Interviewer: The target is an ArnR1-like winged helix-turn-helix protein from Methanobrevibacter arboriphilus, and the binder is an antibody Fv.

Target: MDIKKDFHNEISFIKAGKYRSLIISDINDKFKTPTEISKSLKIPMRETSRALKELKDHDILEVLDETVKKGRLYKLTPKGFEILKILKNNKYF

Starting design: VH: EVQLLESGGGLVRPGGSLRLSCAASEFTLSKYYMVWVRQAPGKGLEWVSAIYNDDGIIYYADSVKSRFTISRDNSKNTLYLQMNSLRAEDTAVYYCARASKKTTDIFDLWGRGTLVTVSS VL: QSVLTQPPSVSAAPGQKVAVSCSGSSSNNGRLIVSWYQQLPGTAPKLLIYDSTKRPSGIPDRFSGSKSGTSATLGITGLQTGDEADYYCGTWELSSFSYVFGGGTRLTVL

A model of the two together, with the target as the first chain:
Amino acid sequence: MDIKKDFHNEISFIKAGKYRSLIISDINDKFKTPTEISKSLKIPMRETSRALKELKDHDILEVLDETVKKGRLYKLTPKGFEILKILKNNKYF
Amino acid sequence: EVQLLESGGGLVRPGGSLRLSCAASEFTLSKYYMVWVRQAPGKGLEWVSAIYNDDGIIYYADSVKSRFTISRDNSKNTLYLQMNSLRAEDTAVYYCARASKKTTDIFDLWGRGTLVTVSS
Amino acid sequence: QSVLTQPPSVSAAPGQKVAVSCSGSSSNNGRLIVSWYQQLPGTAPKLLIYDSTKRPSGIPDRFSGSKSGTSATLGITGLQTGDEADYYCGTWELSSFSYVFGGGTRLTVL
Repeated sequence: MDIKKDFHNEISFIKAGKYRSLIISDINDKFKTPTEISKSLKIPMRETSRALKELKDHDILEVLDETVKKGRLYKLTPKGFEILKILKNNKYF
Repeated sequence: EVQLLESGGGLVRPGGSLRLSCAASEFTLSKYYMVWVRQAPGKGLEWVSAIYNDDGIIYYADSVKSRFTISRDNSKNTLYLQMNSLRAEDTAVYYCARASKKTTDIFDLWGRGTLVTVSS
Repeated sequence: QSVLTQPPSVSAAPGQKVAVSCSGSSSNNGRLIVSWYQQLPGTAPKLLIYDSTKRPSGIPDRFSGSKSGTSATLGITGLQTGDEADYYCGTWELSSFSYVFGGGTRLTVL
């Protein structure tokens, strides 16, 4: 079993944003582009991009290739993956 | 120079224990995702375990789960792998490696490896 | 857990080119993103290609990577005897955050 933290500050951050929890849940165990997330969740691209940047800045997501200008692939970091598990386990969805 | 150096390998009987060390030079080990990778004689690479930077999130391959424990000592800038209940199939060269800060998906620095032989 | 399949061996003469394939089942939304590692005889692996197509600093441009769907390819041109090594692809299995290597490909330069 992995050692885990409760991540209470990160969970508060995610809950404070309108789309943050939805986005991390939509990405899940996949690589996704902002367009794919926007279409899947029916969230405008502007809001999708802003939330992705905020999640990345908090080390919840990472980009596979920082040099790509359009169609960047995002994935959960290990921290993001553990937070998603906590949110699912505590039925915050 | 920036490097990783493993130690602590040797010959051990089945059911025995060993602790491997991986000393990091000229970078702060706790700021990186660190992994153990092993290679049985004549075989390919197998990922064993990882510890994520300051968050301390830990993952294990199913083949070693509950028997192996990854840890680090930040004051010594050293990564460890405690190996218990060793089996013949654990015989391998064990490498430590560092994940790039740009993405956790790549191992950009590797040690030279240390040999563990599990034999009766 | 995902399996990455590589041919066990490839060979070509000095100056020629080869391709090493890496294919896998996709749990990552139909995408395979790999790193490639070179292991010279008796040495530790070295990162050769990341994000399927990118070269780290210090890797010559005769090493290249490409991808298509659930497959990735390492290309080596202008083969040199010093390229004789084992080559591994690797990727994260994101459903469990475990890392998977391909079985490796032995390159012989004849």

How does it sit?

Designer: All structures and binding effects here are inferred by computation, not observed. Numbering is sequential along each chain; binder residues are labelled heavy or light, and the rest are the target's. CDR-H2 covers the helix bearing Pro78 and Glu82, while CDR-H3 reaches strand residue Glu62. CDR-L1 and CDR-L3 surround loop residue Phe31, with CDR-L3 extending to Phe81. CDR-L2 faces Asp65.

Interviewer: What about heavy Y59F with light S96R?

Designer: Heavy Tyr59, in CDR-H2, rests on Pro78 and hydrogen-bonds to Glu82; light Ser96, in CDR-L3, grazes Phe81. The mutant comes out far behind in the prediction, with no reliable placement. Either the missing hydroxyl or the bulky arginine could be responsible.

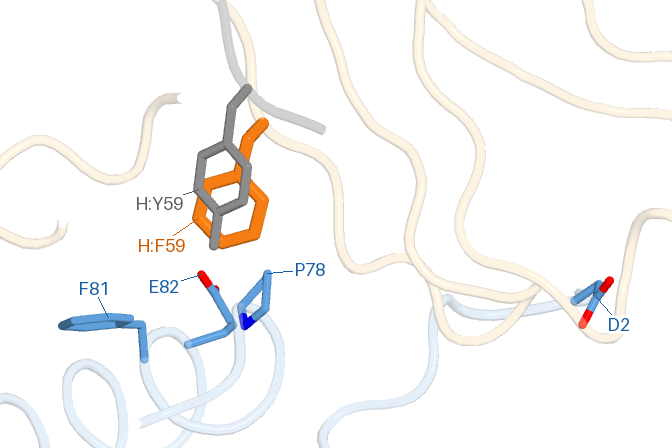
Heavy Y59F near Pro78, Phe81 and Glu82, with the old side chain gray, the new orange and target residues blue. Each close-up shows one of several predicted models, with close polar atoms joined by dashes; the text follows the consensus of the predictions, so the two can differ.

Interviewer: Heavy G56S and light F97L?

Designer: Heavy Gly56 has no steady contact; light Phe97 lies against Thr77, Pro78 and Phe81. The pair is predicted to impair binding. Heavy Ser56 reaches Lys5, but light Leu97 keeps only Phe81, suggesting that a ring covers this patch better.

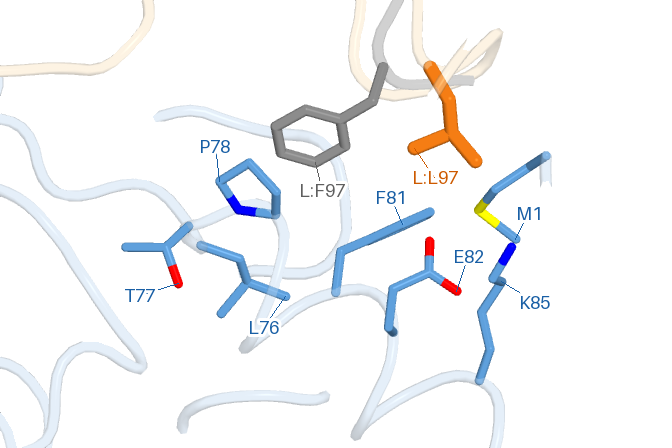
Light F97L beside Thr77, Pro78 and Phe81.

Interviewer: And light K54N with light F97Y?

Designer: Light Lys54, in CDR-L2, forms a salt bridge with Asp65, and light Phe97 covers that same patch. This mutant comes out ahead in the prediction and becomes the best design so far. Light Asn54 hydrogen-bonds to Asp65. Light Tyr97 retains the packing and adds hydrogen bonds to Lys75 and the Leu76 backbone. Its hydroxyl plausibly helps, though neither edit is isolated.

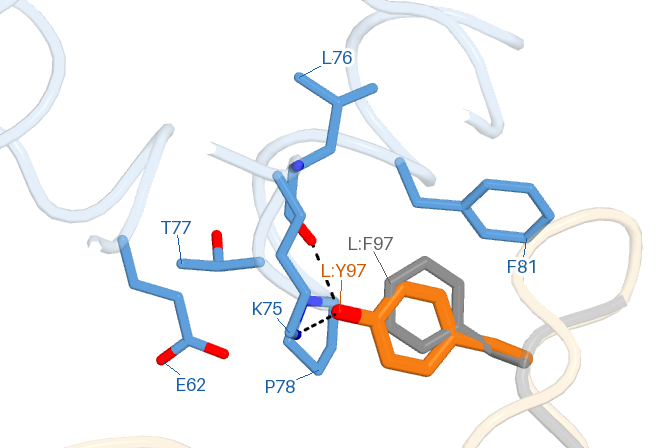
Light F97Y among Lys75, Leu76, Pro78 and Phe81.

Interviewer: From there, heavy Y52N and light S96G?

Designer: Heavy Tyr52, in CDR-H2, rests on Pro78, and light Ser96 brushes Phe81. The mutant is expected to be a much weaker binder. Heavy Asn52 merely skims Lys79, and light Gly96 makes no lasting contact. Uncovering the nonpolar proline ring may be costly.

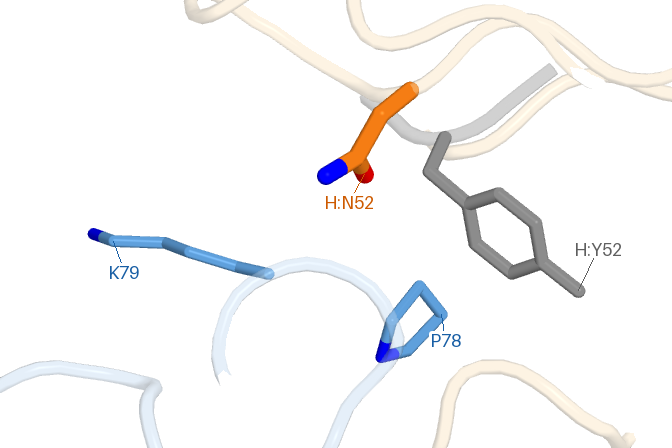
Heavy Y52N near Pro78 and Lys79.

Interviewer: What happens with heavy Y59K and heavy T103W?

Designer: Heavy Tyr59 touches Phe81 and bonds to Glu82; heavy Thr103, in CDR-H3, skims Glu62 and its neighbours. These edits are predicted to impair binding severely. Heavy Lys59 pairs with Glu82 but approaches the like-charged Lys85. Heavy Trp103 meets Asp65, while heavy Thr104 loses hydrogen bonds to Glu62 and Lys75, perhaps displaced by the bulk.

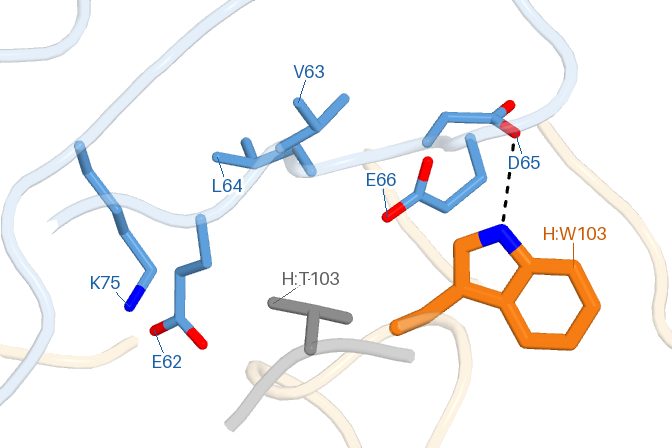
Heavy T103W beside Glu62, Asp65 and Lys75.

Interviewer: Heavy I57M with light R31N?

Designer: Heavy Ile57 nestles among Phe7, Pro78, Lys79 and Glu82. Light Arg31, in CDR-L1, bonds to the Phe31 backbone, pairs with Glu36 and touches Leu73. The mutant falls far behind in the prediction. Heavy Met57 keeps the same partners, but light Asn31 retains only the backbone bond, so arginine's lost charge and reach are the likelier cause.

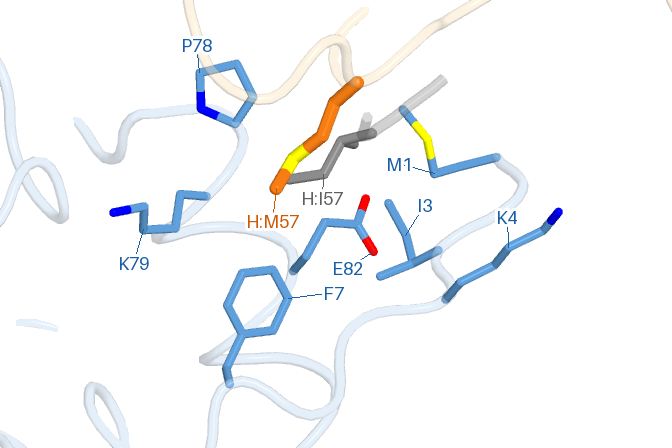
Heavy I57M among Phe7, Pro78, Lys79 and Glu82.

Interviewer: How about heavy Y52F and heavy I57T?

Designer: Both original residues press on Pro78. A far weaker binder is expected, and its position is uncertain. The edits remove a hydroxyl and shrink a hydrophobic side chain, but no dependable contacts show which matters.

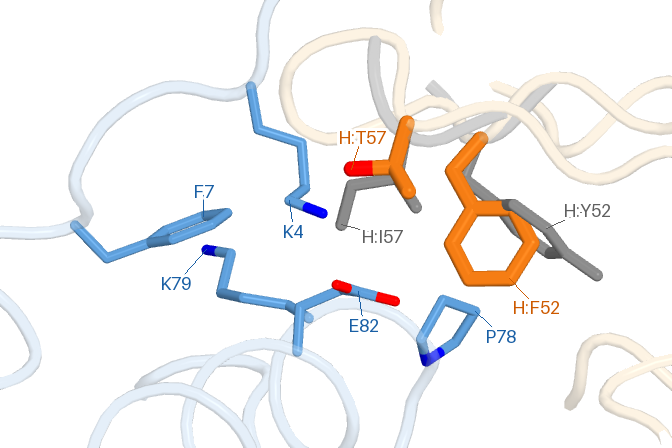
Heavy Y52F and I57T near Pro78 and Lys79, overlaid on the earlier design's pose.

Interviewer: Light I33Y and light Y97L?

Designer: Light Ile33, in CDR-L1, touches hydrophobic Phe31, Leu64 and Leu73; light Tyr97 spans Lys75 to Phe81. Binding is predicted to be greatly impaired, with no trustworthy pose. Tyrosine may crowd the hydrophobic cluster, and leucine cannot supply the hydroxyl's bonds.

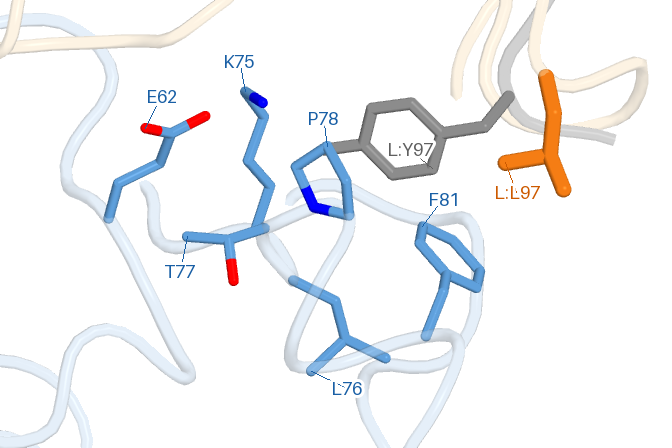
Light Y97L near Lys75, Leu76 and Phe81.

Interviewer: What of heavy D55N with light W92L?

Designer: Heavy Asp55 pairs with Lys79 but sits near the like-charged Asp59. Light Trp92, in CDR-L3, has no steady contact. The combination is predicted to improve binding, and both edits join the best design so far. Heavy Asn55 only brushes the target, light Leu92 settles against Lys75, and heavy Tyr52 gains contact with Asp59. Relieved repulsion, new packing or both may outweigh the lost salt bridge.

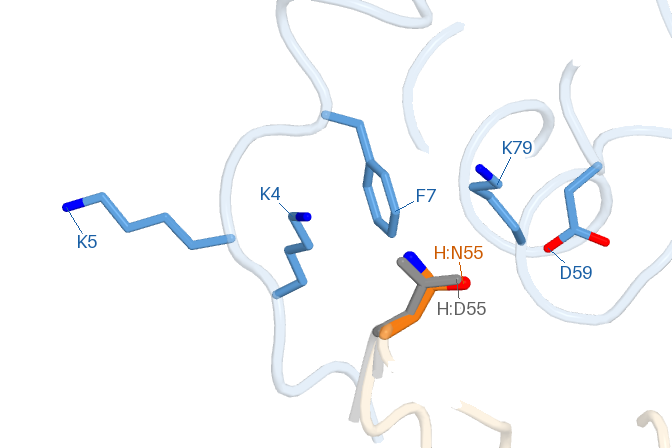
Heavy D55N near Lys5, Asp59 and Lys79.

Interviewer: On that design, heavy N53K and heavy T103S?

Designer: Heavy Asn53 grazes Asp59, and heavy Thr103 now hydrogen-bonds to Glu62. The prediction is about level, so neither edit is kept. Heavy Lys53 forms a salt bridge with Asp59, and heavy Ser103 preserves the Glu62 bond, suggesting a small hydroxyl side chain suffices there.

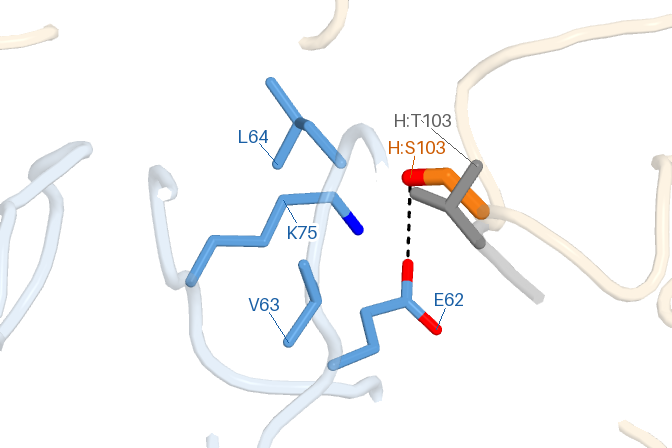
Heavy T103S beside Glu62 and Lys75.

Interviewer: Heavy I57N and light L92D?

Designer: Heavy Ile57 sits between Phe7 and the Pro78 helix; light Leu92 leans on Lys75. The mutant comes out far behind in the prediction and cannot be placed reliably. Both edits make hydrophobic side chains polar, probably sacrificing packing.

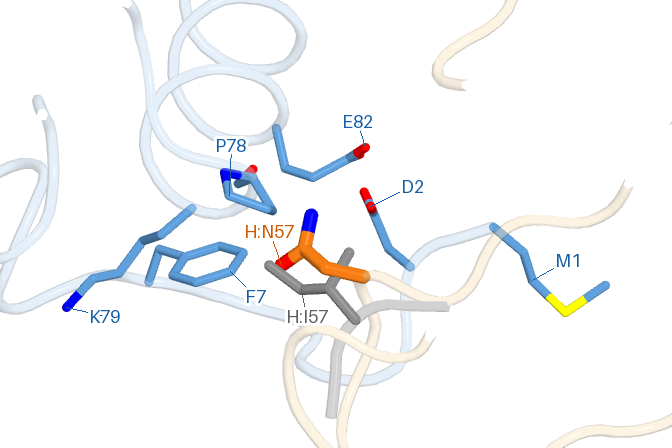
Heavy I57N near Phe7 and Pro78, overlaid on the earlier design's pose.

Interviewer: And heavy N53K with heavy K102N?

Designer: Heavy Asn53 skims Asp59, and heavy Lys102 skims Glu62 and Val63. Predicted binding is essentially unchanged, and the edits are dropped. The Asp59 salt bridge reappears and heavy Asn102 stays peripheral, while heavy Thr103 loses its Glu62 bond. The bridge may add little or be offset.

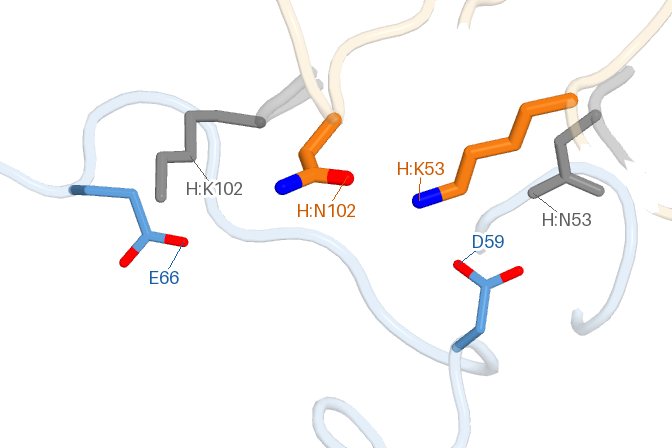
Heavy N53K and K102N with Asp59 and Glu66.

Interviewer: Heavy Y52P with light Y97L?

Designer: Heavy Tyr52 now hydrogen-bonds to Asp59 while covering Pro78; light Tyr97 bonds to Lys75 and Leu76. This is expected to be a far weaker binder, with no credible pose. Two aromatic contacts are removed at once, and proline may also distort CDR-H2.

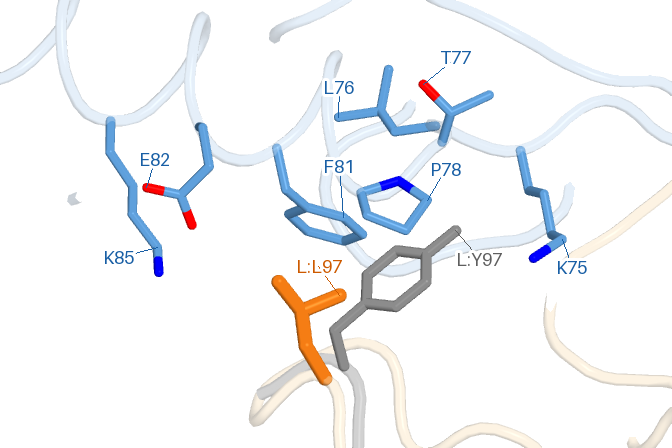
Light Y97L beside Lys75, Pro78 and Phe81.

Interviewer: What about light R31K and light L94Y?

Designer: Light Arg31 engages Phe31, Glu36 and Leu73; light Leu94 lies against Asp29, Lys30, Phe31 and Lys75. Together the edits are predicted to impair binding sharply. Light Lys31 keeps the Glu36 salt bridge but loses the backbone bond and Leu73, and light Tyr94 loses Lys30. Charge alone may not replace arginine, though the tyrosine could also be responsible.

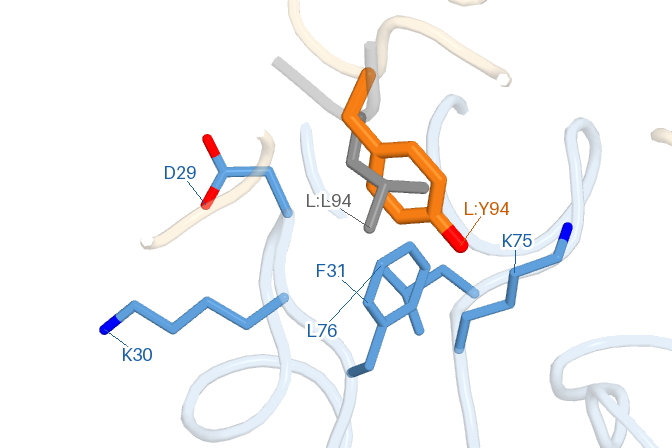
Light L94Y near Asp29, Lys30, Phe31 and Lys75.

Interviewer: Heavy Y33L and heavy Y52N?

Designer: Heavy Tyr33, in CDR-H1, shares Pro78 with heavy Tyr52. The mutant comes out behind in the prediction. Heavy Leu33 scarcely reaches the proline; heavy Asn52 touches it but loses Asp59. CDR-H3 trades its Glu62 and Lys75 bonds for backbone bonds to Leu64 and Glu66, suggesting that smaller side chains let the interface shift.

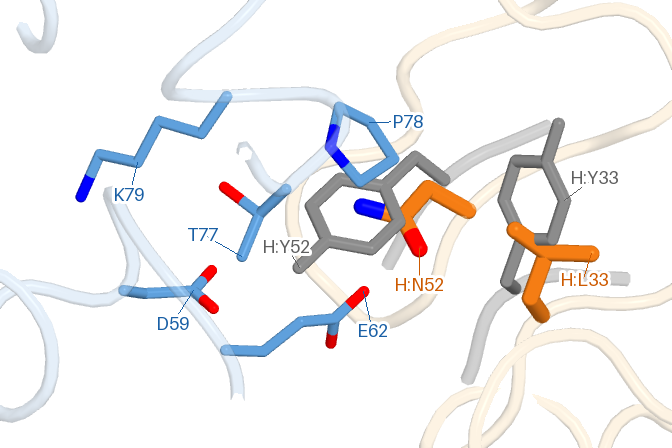
Heavy Y33L and Y52N around Asp59 and Pro78.

Interviewer: Light I33V with light N54L?

Designer: Light Ile33 touches Phe31, Leu64 and Leu73, and light Asn54 bonds to Asp65. The mutant is expected to bind about equally well and is not kept. Light Val33 gives up Leu73, and light Leu54 simply rests against Asp65, so those particular interactions seem dispensable.

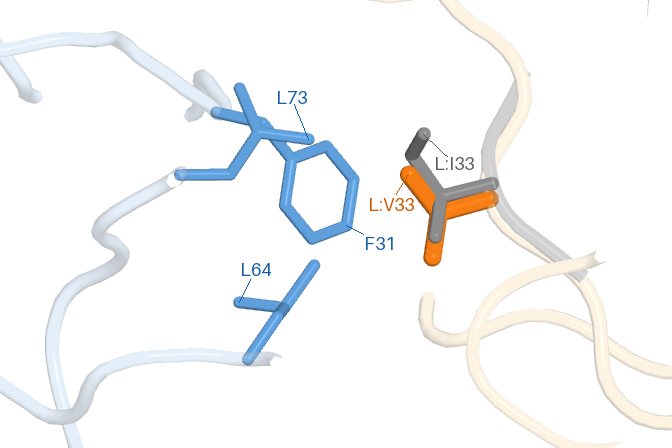
Light I33V among Phe31, Leu64 and Leu73.

Interviewer: Heavy I57Y and light I33L?

Designer: Heavy Ile57 bridges Phe7 and the helix; light Ile33 meets its three hydrophobic partners. A weaker binder is expected. Heavy Tyr57 loses Phe7, light Leu33 loses Leu73, and heavy Tyr52 releases Asp59. Since valine also lost Leu73 without evident cost, suspicion leans toward the bulky tyrosine.

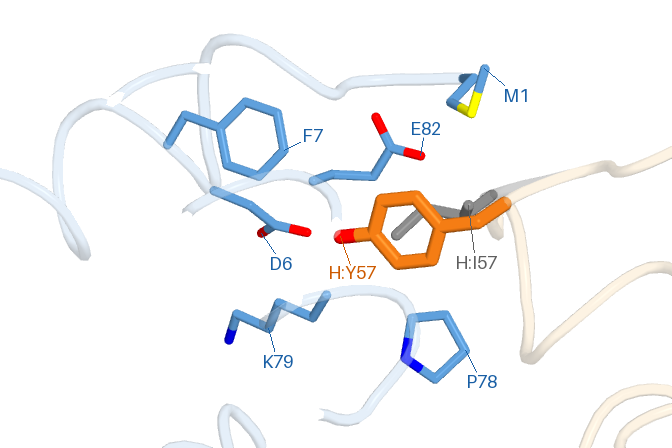
Heavy I57Y near Phe7, Pro78, Lys79 and Glu82.

Interviewer: Which design is best overall?

Designer: The one carrying heavy D55N and light K54N, W92L and F97Y. It comes out far ahead of the start in the prediction, with a confidently modelled interface.

Final design: VH: EVQLLESGGGLVRPGGSLRLSCAASEFTLSKYYMVWVRQAPGKGLEWVSAIYNDNGIIYYADSVKSRFTISRDNSKNTLYLQMNSLRAEDTAVYYCARASKKTTDIFDLWGRGTLVTVSS VL: QSVLTQPPSVSAAPGQKVAVSCSGSSSNNGRLIVSWYQQLPGTAPKLLIYDSTNRPSGIPDRFSGSKSGTSATLGITGLQTGDEADYYCGTLELSSYSYVFGGGTRLTVL

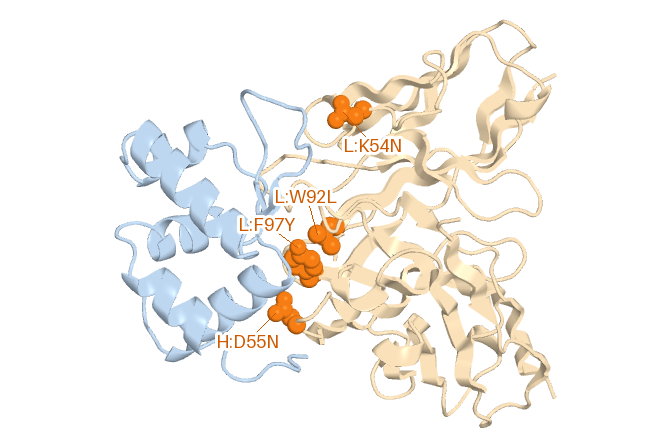
The final complex, with the target pale blue, the binder pale orange and side chains that differ from the start as orange spheres.

Interviewer: What does this target want from a binder?

Designer: With the caution that every edit came paired, the predictions favor tyrosines around Pro78 at heavy 33, 52 and 59 and light 97, the last three also hydrogen-bonding to Asp59, Glu82, and Lys75 and Leu76, respectively. Isoleucine suits heavy 57, between Phe7 and the helix. Around Phe31, they favor arginine at light 31, isoleucine or valine at light 33, and leucine at light 94. Glu62 suits small hydroxyl side chains at heavy 103 and 104. Neutral heavy 55 and leucine at light 92 work together, while light 54 is tolerant.

The predictions argue against stripping rings or hydroxyls around Pro78, making heavy 57 polar, adding bulk where compact side chains fit, and counting on an extra salt bridge to improve binding.